Shaping a minibinder for a mycobacterial HepT toxin

We start with a 64-residue minibinder that lays two helices across a mostly helical face of its target, the HepT family RNase toxin of a type VII toxin-antitoxin system from Mycobacterium sp.

Here is the target: FLTAIEGCISIAHHVAASEGWEAPDSNADAMRSLGRHGVISAELAGVMARAAGFCNLLVHRYETIDDNAVVSFLDHLDQLDYYIGSALGWLEA

And here is the starting design: MSKEEIKRVFEEALEAQQDEVDRIIEIIESSEGRDSDLKEALIRRARRIQHRNSRLMVRLLRHL

Predicted complex (target, then binder):
Amino acid sequence: FLTAIEGCISIAHHVAASEGWEAPDSNADAMRSLGRHGVISAELAGVMARAAGFCNLLVHRYETIDDNAVVSFLDHLDQLDYYIGSALGWLEA
Amino acid sequence: MSKEEIKRVFEEALEAQQDEVDRIIEIIESSEGRDSDLKEALIRRARRIQHRNSRLMVRLLRHL
């Protein structure tokens, strides 16, 4: 989970640099910047900004995961894929 | 920044995502006491994510 979130954060910083935007103040700001510039929806930007701010929380729970935690991990993986798809759509345009 | 560099960043993100999905499938399969109907539903969902991730990789390789 940490590595996947780091990849998504890297995409955000590289898009900002490629477009010549002011450098984001933080990883969460990089995600919000994508929302502000229309690369991803504002709702998705908010979700990703929160995930970028809490990137360590989910990884350390694996050893005693209950069903609710597994569902939450799958929800986050869905959102990461949706994010990558949205950013890829921007690259293709 | 070049398109090749951005493409490499996307490839790494998709590969990392694939690894995470594989790990969660292993956790689901190895869990004790988990309801077998719930287990199957979670595995089906994880595999749908896996297939979507594969389609994104194909799109990425074709965008140039």
């Amino acid at each position: 989970f940490l590595t996947a979130i780091e990849g998504c954060i890297s995409i955000a910083h590289h898009v900002a640099a490629s477009e010549g935007w002011e450098a984001p103040d933080s990883n969460a700001d990089a995600m919000r910047s994508l929302g502000r510039h229309g690369v991803i929806s504002a709702e998705l930007a908010g979700v990703m900004a929160r995930a970028a701010g809490f990137c360590n929380l989910l990884v350390h729970r694996y050893e005693t995961i209950d069903d609710n935690a597994v569902v939450s991990f799958l929800d986050h993986l869905d959102q990461l894929d949706y994010y990558i798809g949205s950013a890829l759509g921007w690259l293709e345009a | 920044m070049s398109k090749e560099e951005i493409k490499r960043v996307f490839e790494e993100a998709l590969e990392a995502q694939q690894d995470e999905v594989d790990r969660i499938i292993e956790i689901i399969e190895s869990s004790e006491g988990r309801d077998s109907d719930l287990k199957e539903a979670l595995i089906r969902r994880a595999r749908r994510i896996q297939h979507r991730n594969s389609r994104l990789m194909v799109r990425l390789l074709r965008h140039l």

The binder's first helix covers nonpolar target residues such as I11, I84 and L91, while arginines on its second helix pair with the target's D75, D78 and E92. All structures and binding effects here are computed, with nothing measured. We compare each design with the best so far, which we call the reference.

We begin with Q17I, in the first helix, and this form is predicted to perform better than the start. Glutamine touches target L80 and hydrogen-bonds to D81. Isoleucine gives up that bond and rests against L80, D81 and I84, suggesting that nonpolar packing is worth more here. We keep it.

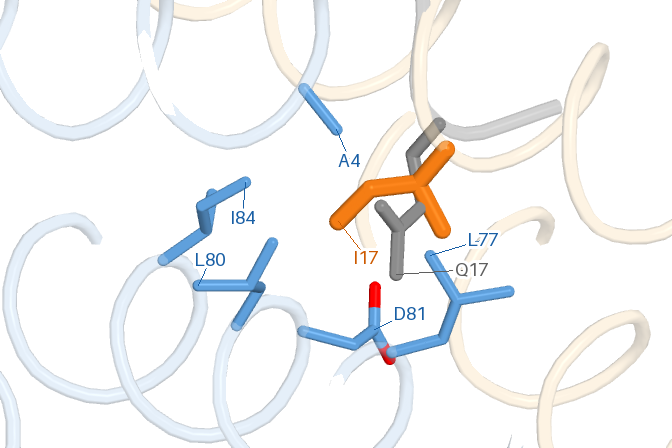
Q17I near target L80, D81 and I84, with the old side chain gray, the new one orange and target residues blue. Throughout, dashed lines are the polar contacts of just the one model drawn; only those that persist from model to model count as bonds in the text.

The predicted effect of R59M+L60V, in the second helix, is neutral. Both positions still touch target L88, but the salt bridge to E92 goes. That bridge may be dispensable, or its loss offset. The reference stays.

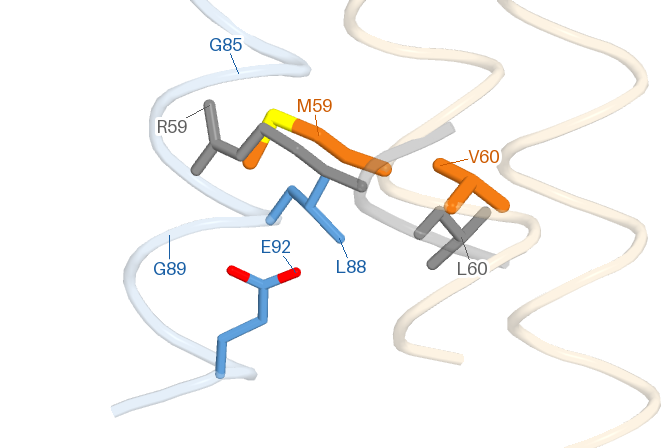
R59M+L60V near target L88 and E92.

Taken on its own, E20I in the first helix appears to disfavor modelled binding. Isoleucine still lies against target F1 and L77, but cannot make glutamate's hydrogen bond to the F1 backbone. This spot seems to want a polar group, and we drop the change.

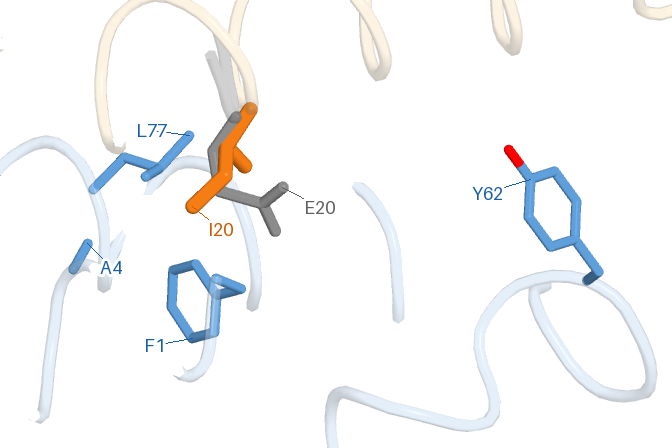
E20I near target F1 and L77.

The sequence containing R52K, in the second helix, is expected to bind about as tightly as the reference. Arginine forms salt bridges with target D78 and D81 and hydrogen-bonds to the D78 backbone. Lysine keeps only the D78 bridge, so a positive charge may be enough. We stay with arginine.

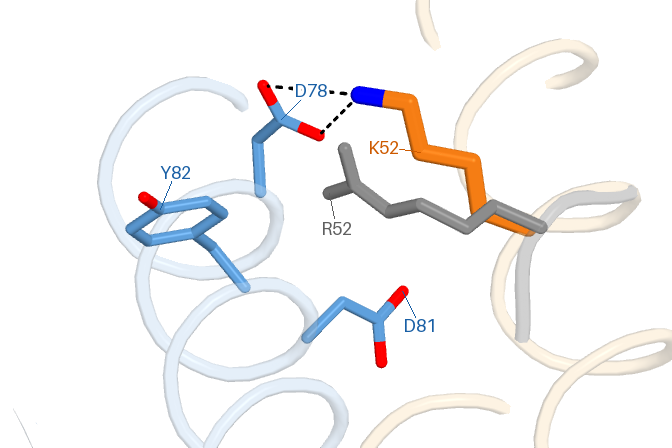
R52K near target D78, D81 and Y82.

It would seem that R45N, on the same helix, leaves predicted affinity where it was. Asparagine loses the salt bridge to target D75 and only grazes L74. Meanwhile binder A46 meets target L74 and binder R48 pairs with target D78, perhaps compensating. The reference stands.

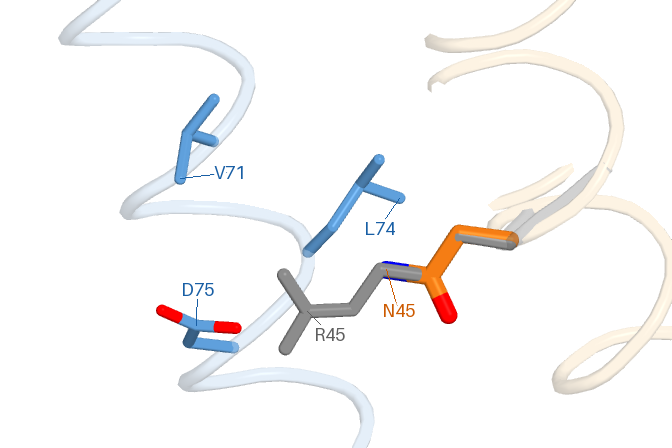
R45N near target L74 and D75.

The V9Q+A13F form is predicted to perform far worse than the reference. In the first helix, V9 normally touches target S10, I11 and H14, and binder A13 faces target G7 and I84. The altered binder cannot be placed reliably, so we have no new contacts to read. Crowding by phenylalanine is plausible, but we cannot separate the changes, and we keep neither.

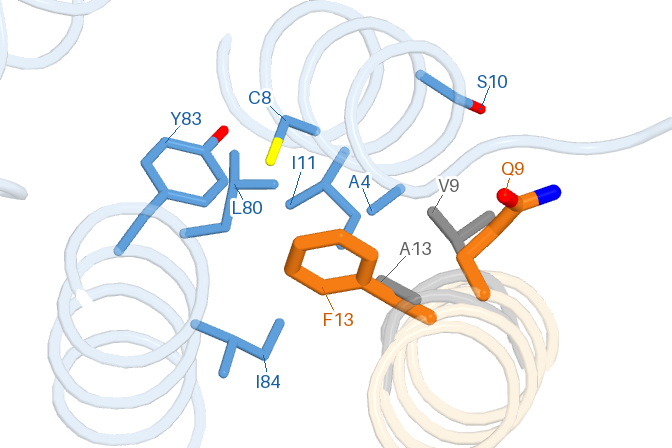
V9Q+A13F near target S10, I11 and I84.

The effect of A13E+L14V on computed binding is a large reduction. Both original residues touch target I84, and again no trustworthy bound arrangement emerges. Burying a charge could be costly, as could shortening the leucine. We set both aside.

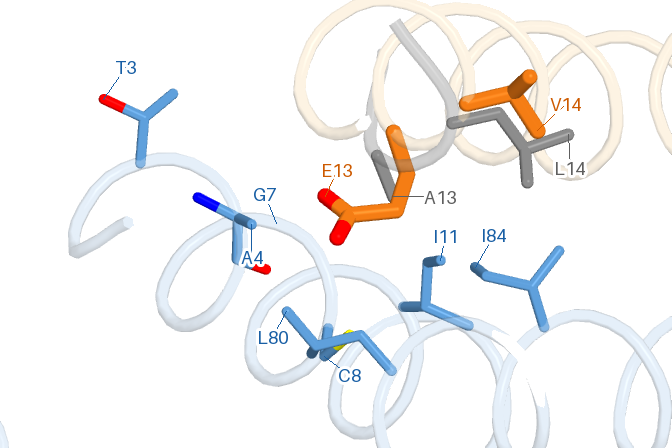
A13E+L14V near target G7, I11 and I84.

By itself, E20D appears to favor predicted binding. The shorter acid stays against target L77 and trades the hydrogen bond to the F1 backbone for bonds to T3 and the A4 backbone. Together with E20I, this suggests that a hydrogen-bond acceptor matters here and that a shorter reach fits better. This becomes the reference.

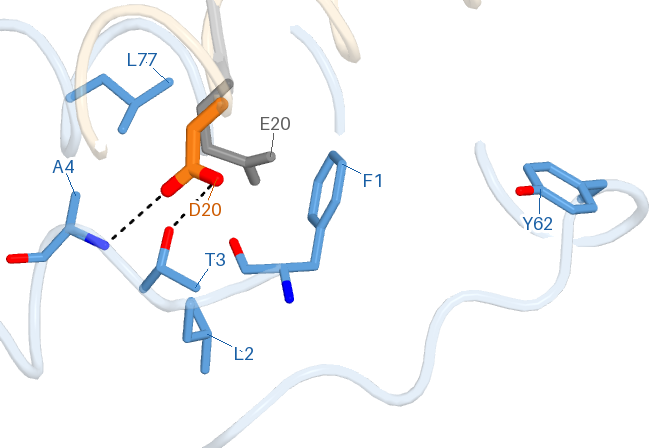
E20D near target F1, T3, A4 and L77.

The sequence containing A16N+N53Y, one change in each helix, is predicted to bind far more loosely. Position 16 keeps target T3 but loses A4. At 53, where asparagine touches target D81, tyrosine also reaches L77 and L80 and adds backbone hydrogen bonds. These contacts do not explain so large a drop. We keep neither change.

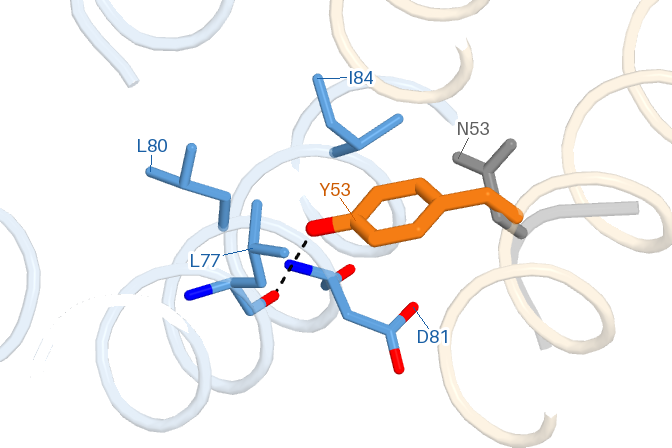
N53Y near target L77, L80 and D81.

It would seem that K3R+R34I leaves predicted affinity higher. Position 3, early in the first helix, has no lasting target contact either way. In the loop between the helices, I34 stays against target D67 without arginine's salt bridge. The contacts offer no clear cause, and neither change is tested alone. Both go forward.

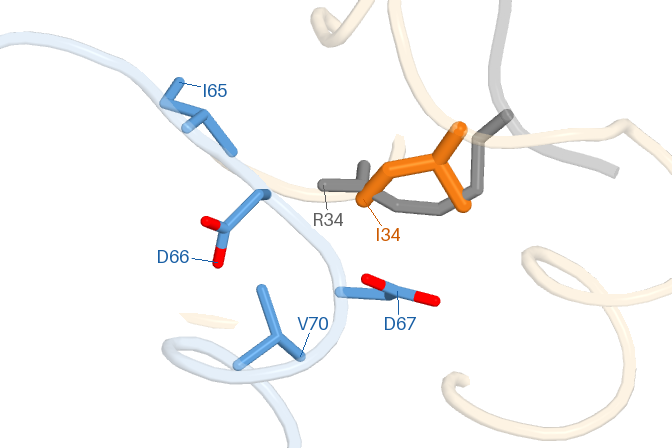
R34I near target I65, D67 and V70.

The F10I+R59T form performs far worse in the prediction. Binder F10 spreads across target I11, I84, A87, L88 and L91, whereas isoleucine misses I84 and L88. Threonine loses the salt bridge to target E92. Since R59M+L60V tolerates losing that bridge, we might suspect the missing ring, though this pair cannot prove it. Both are dropped.

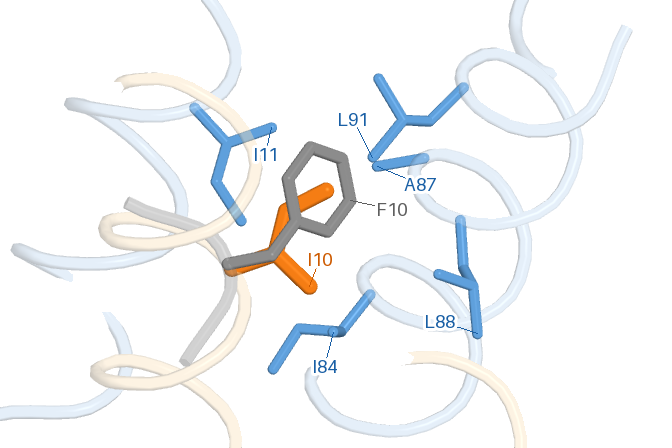
F10I near target I11, I84, A87, L88 and L91.

Judged against the reference, the computed effect of V9A is neutral. Alanine lets go of target S10 but still reaches I11 and H14, so valine's extra bulk seems optional. Valine stays in the reference.

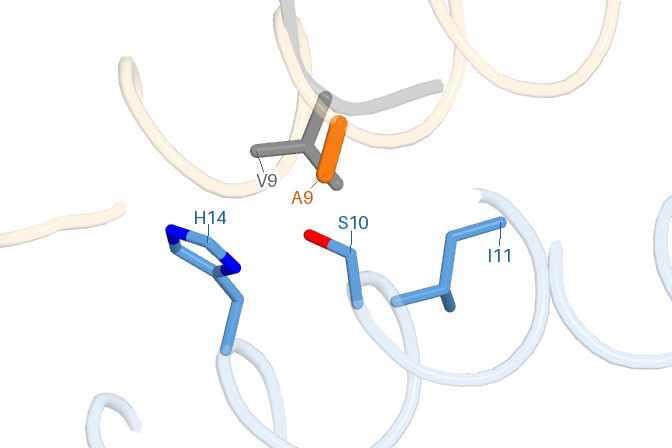
V9A near target S10, I11 and H14.

Taken together, V9A+A13V appears to strongly disfavor modelled binding. Because V9A alone is neutral, this points to A13V, at least in this pairing. Binder A9 now touches only target I11. Valine at 13 still meets target G7 and I84 but loses I11, and binder I17 comes away from target A4, D81 and I84. A branched side chain opposite glycine probably props the helices apart. The reference stays.

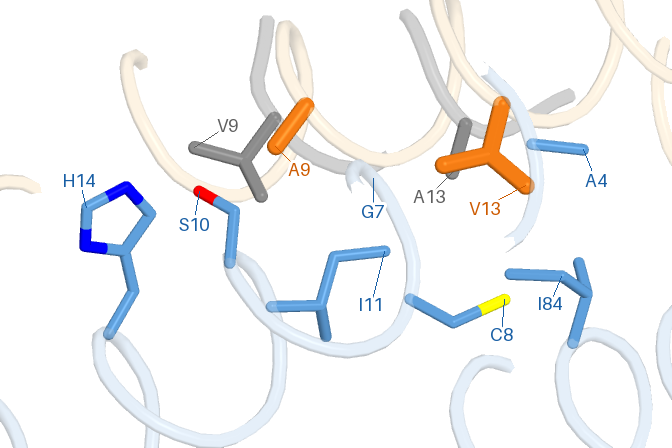
V9A+A13V near target G7, I11 and I84.

The sequence containing V9L is expected to bind more loosely. Leucine holds on to target H14 but loses S10 and I11, and binder A13 also parts from target I11. With alanine and valine both tolerated, leucine may simply be too long. We leave it behind.

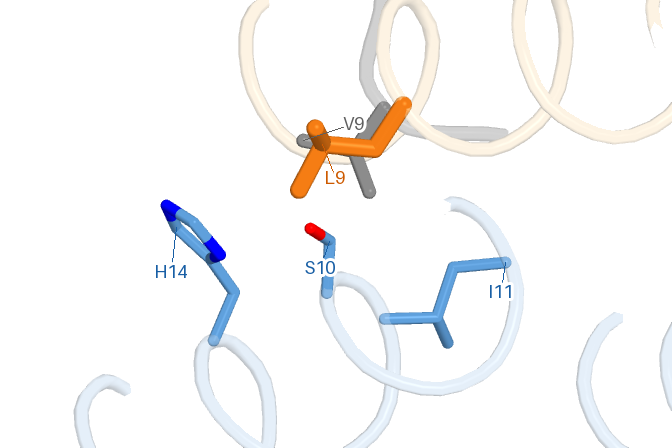
V9L near target S10, I11 and H14.

It would seem that I17S leaves predicted affinity much lower. Serine hydrogen-bonds to target D81 but gives up isoleucine's packing against A4, L80, D81 and I84. As with the original glutamine, a polar bond looks a poor substitute for nonpolar bulk. Isoleucine remains.

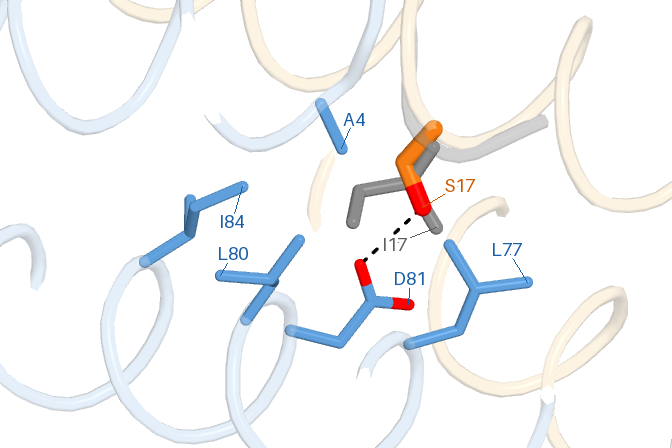
I17S near target A4, L80, D81 and I84.

The E5H+I24S form, with both changes in the first helix, is predicted to perform better than the reference. Glutamate only brushes target H14, while histidine packs against it and forms a hydrogen bond. Serine keeps isoleucine's contact with target F73 but loses L74. The histidine bond is a tempting explanation, though either change could contribute. We carry both forward.

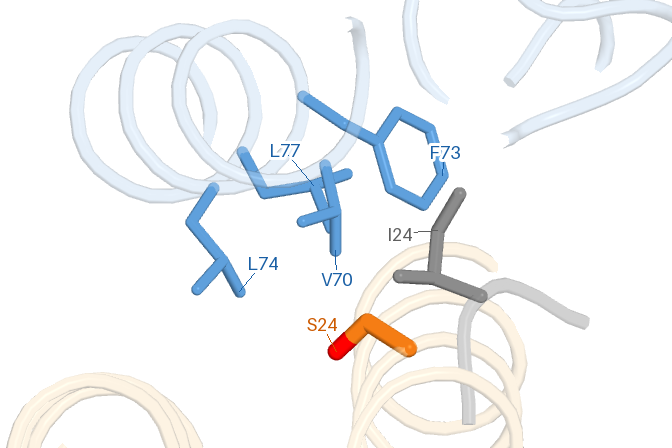
I24S near target F73 and L74.

The predicted effect of S24L+V58D on binding is a reduction. Leucine extends from target F73 to V70 and L74, but binder D20 loses target F73, and binder S31 loses its hydrogen bond to target D67. Position 58, in the second helix, makes no stable target contact before or after. Leucine may shift its neighbors, or an added acid may suit this acidic surface poorly. We keep neither.

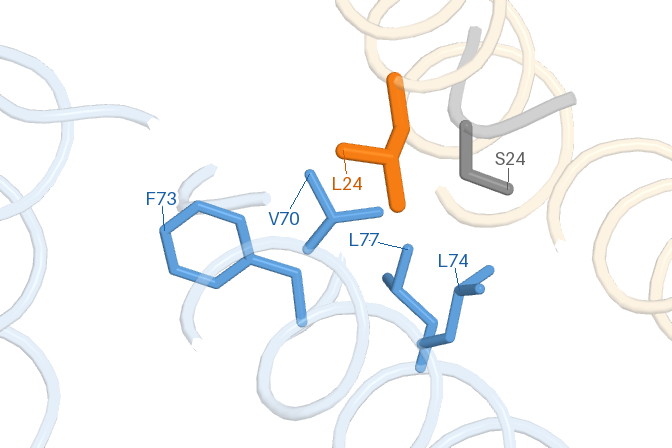
S24L near target V70, F73 and L74.

Our best design overall therefore carries K3R+E5H+Q17I+E20D+I24S+R34I. It is predicted to bind far better than the start, with a confidently modelled interface.

Here is its sequence: MSREHIKRVFEEALEAIQDDVDRSIEIIESSEGIDSDLKEALIRRARRIQHRNSRLMVRLLRHL

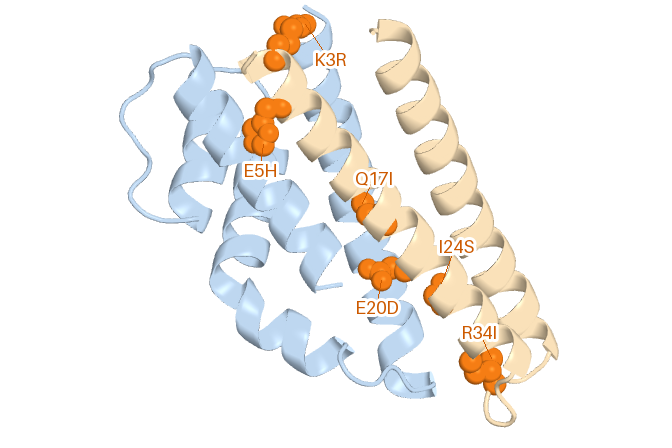
The final complex, with the target pale blue, the binder pale orange and side chains that differ from the start as orange spheres.

So what does this target want? Along the binder's first helix, the predictions favor a close nonpolar fit: isoleucine at 17 against target L80 and D81, tiny alanine at 13 opposite target G7, valine or alanine at 9, and probably phenylalanine at 10. At 20 they favor a short acid that can hydrogen-bond near the start of the target chain. Binder R3 with I34, and H5 with S24, are supported only as pairs.

On the second helix, the favored design sets positive side chains at 45, 52 and 59 against the target's acids, although individual salt bridges seem replaceable. The predictions advise against enlarging 13, putting leucine at 9, making 17 polar or making 20 nonpolar, and against assuming that added contacts mean tighter binding.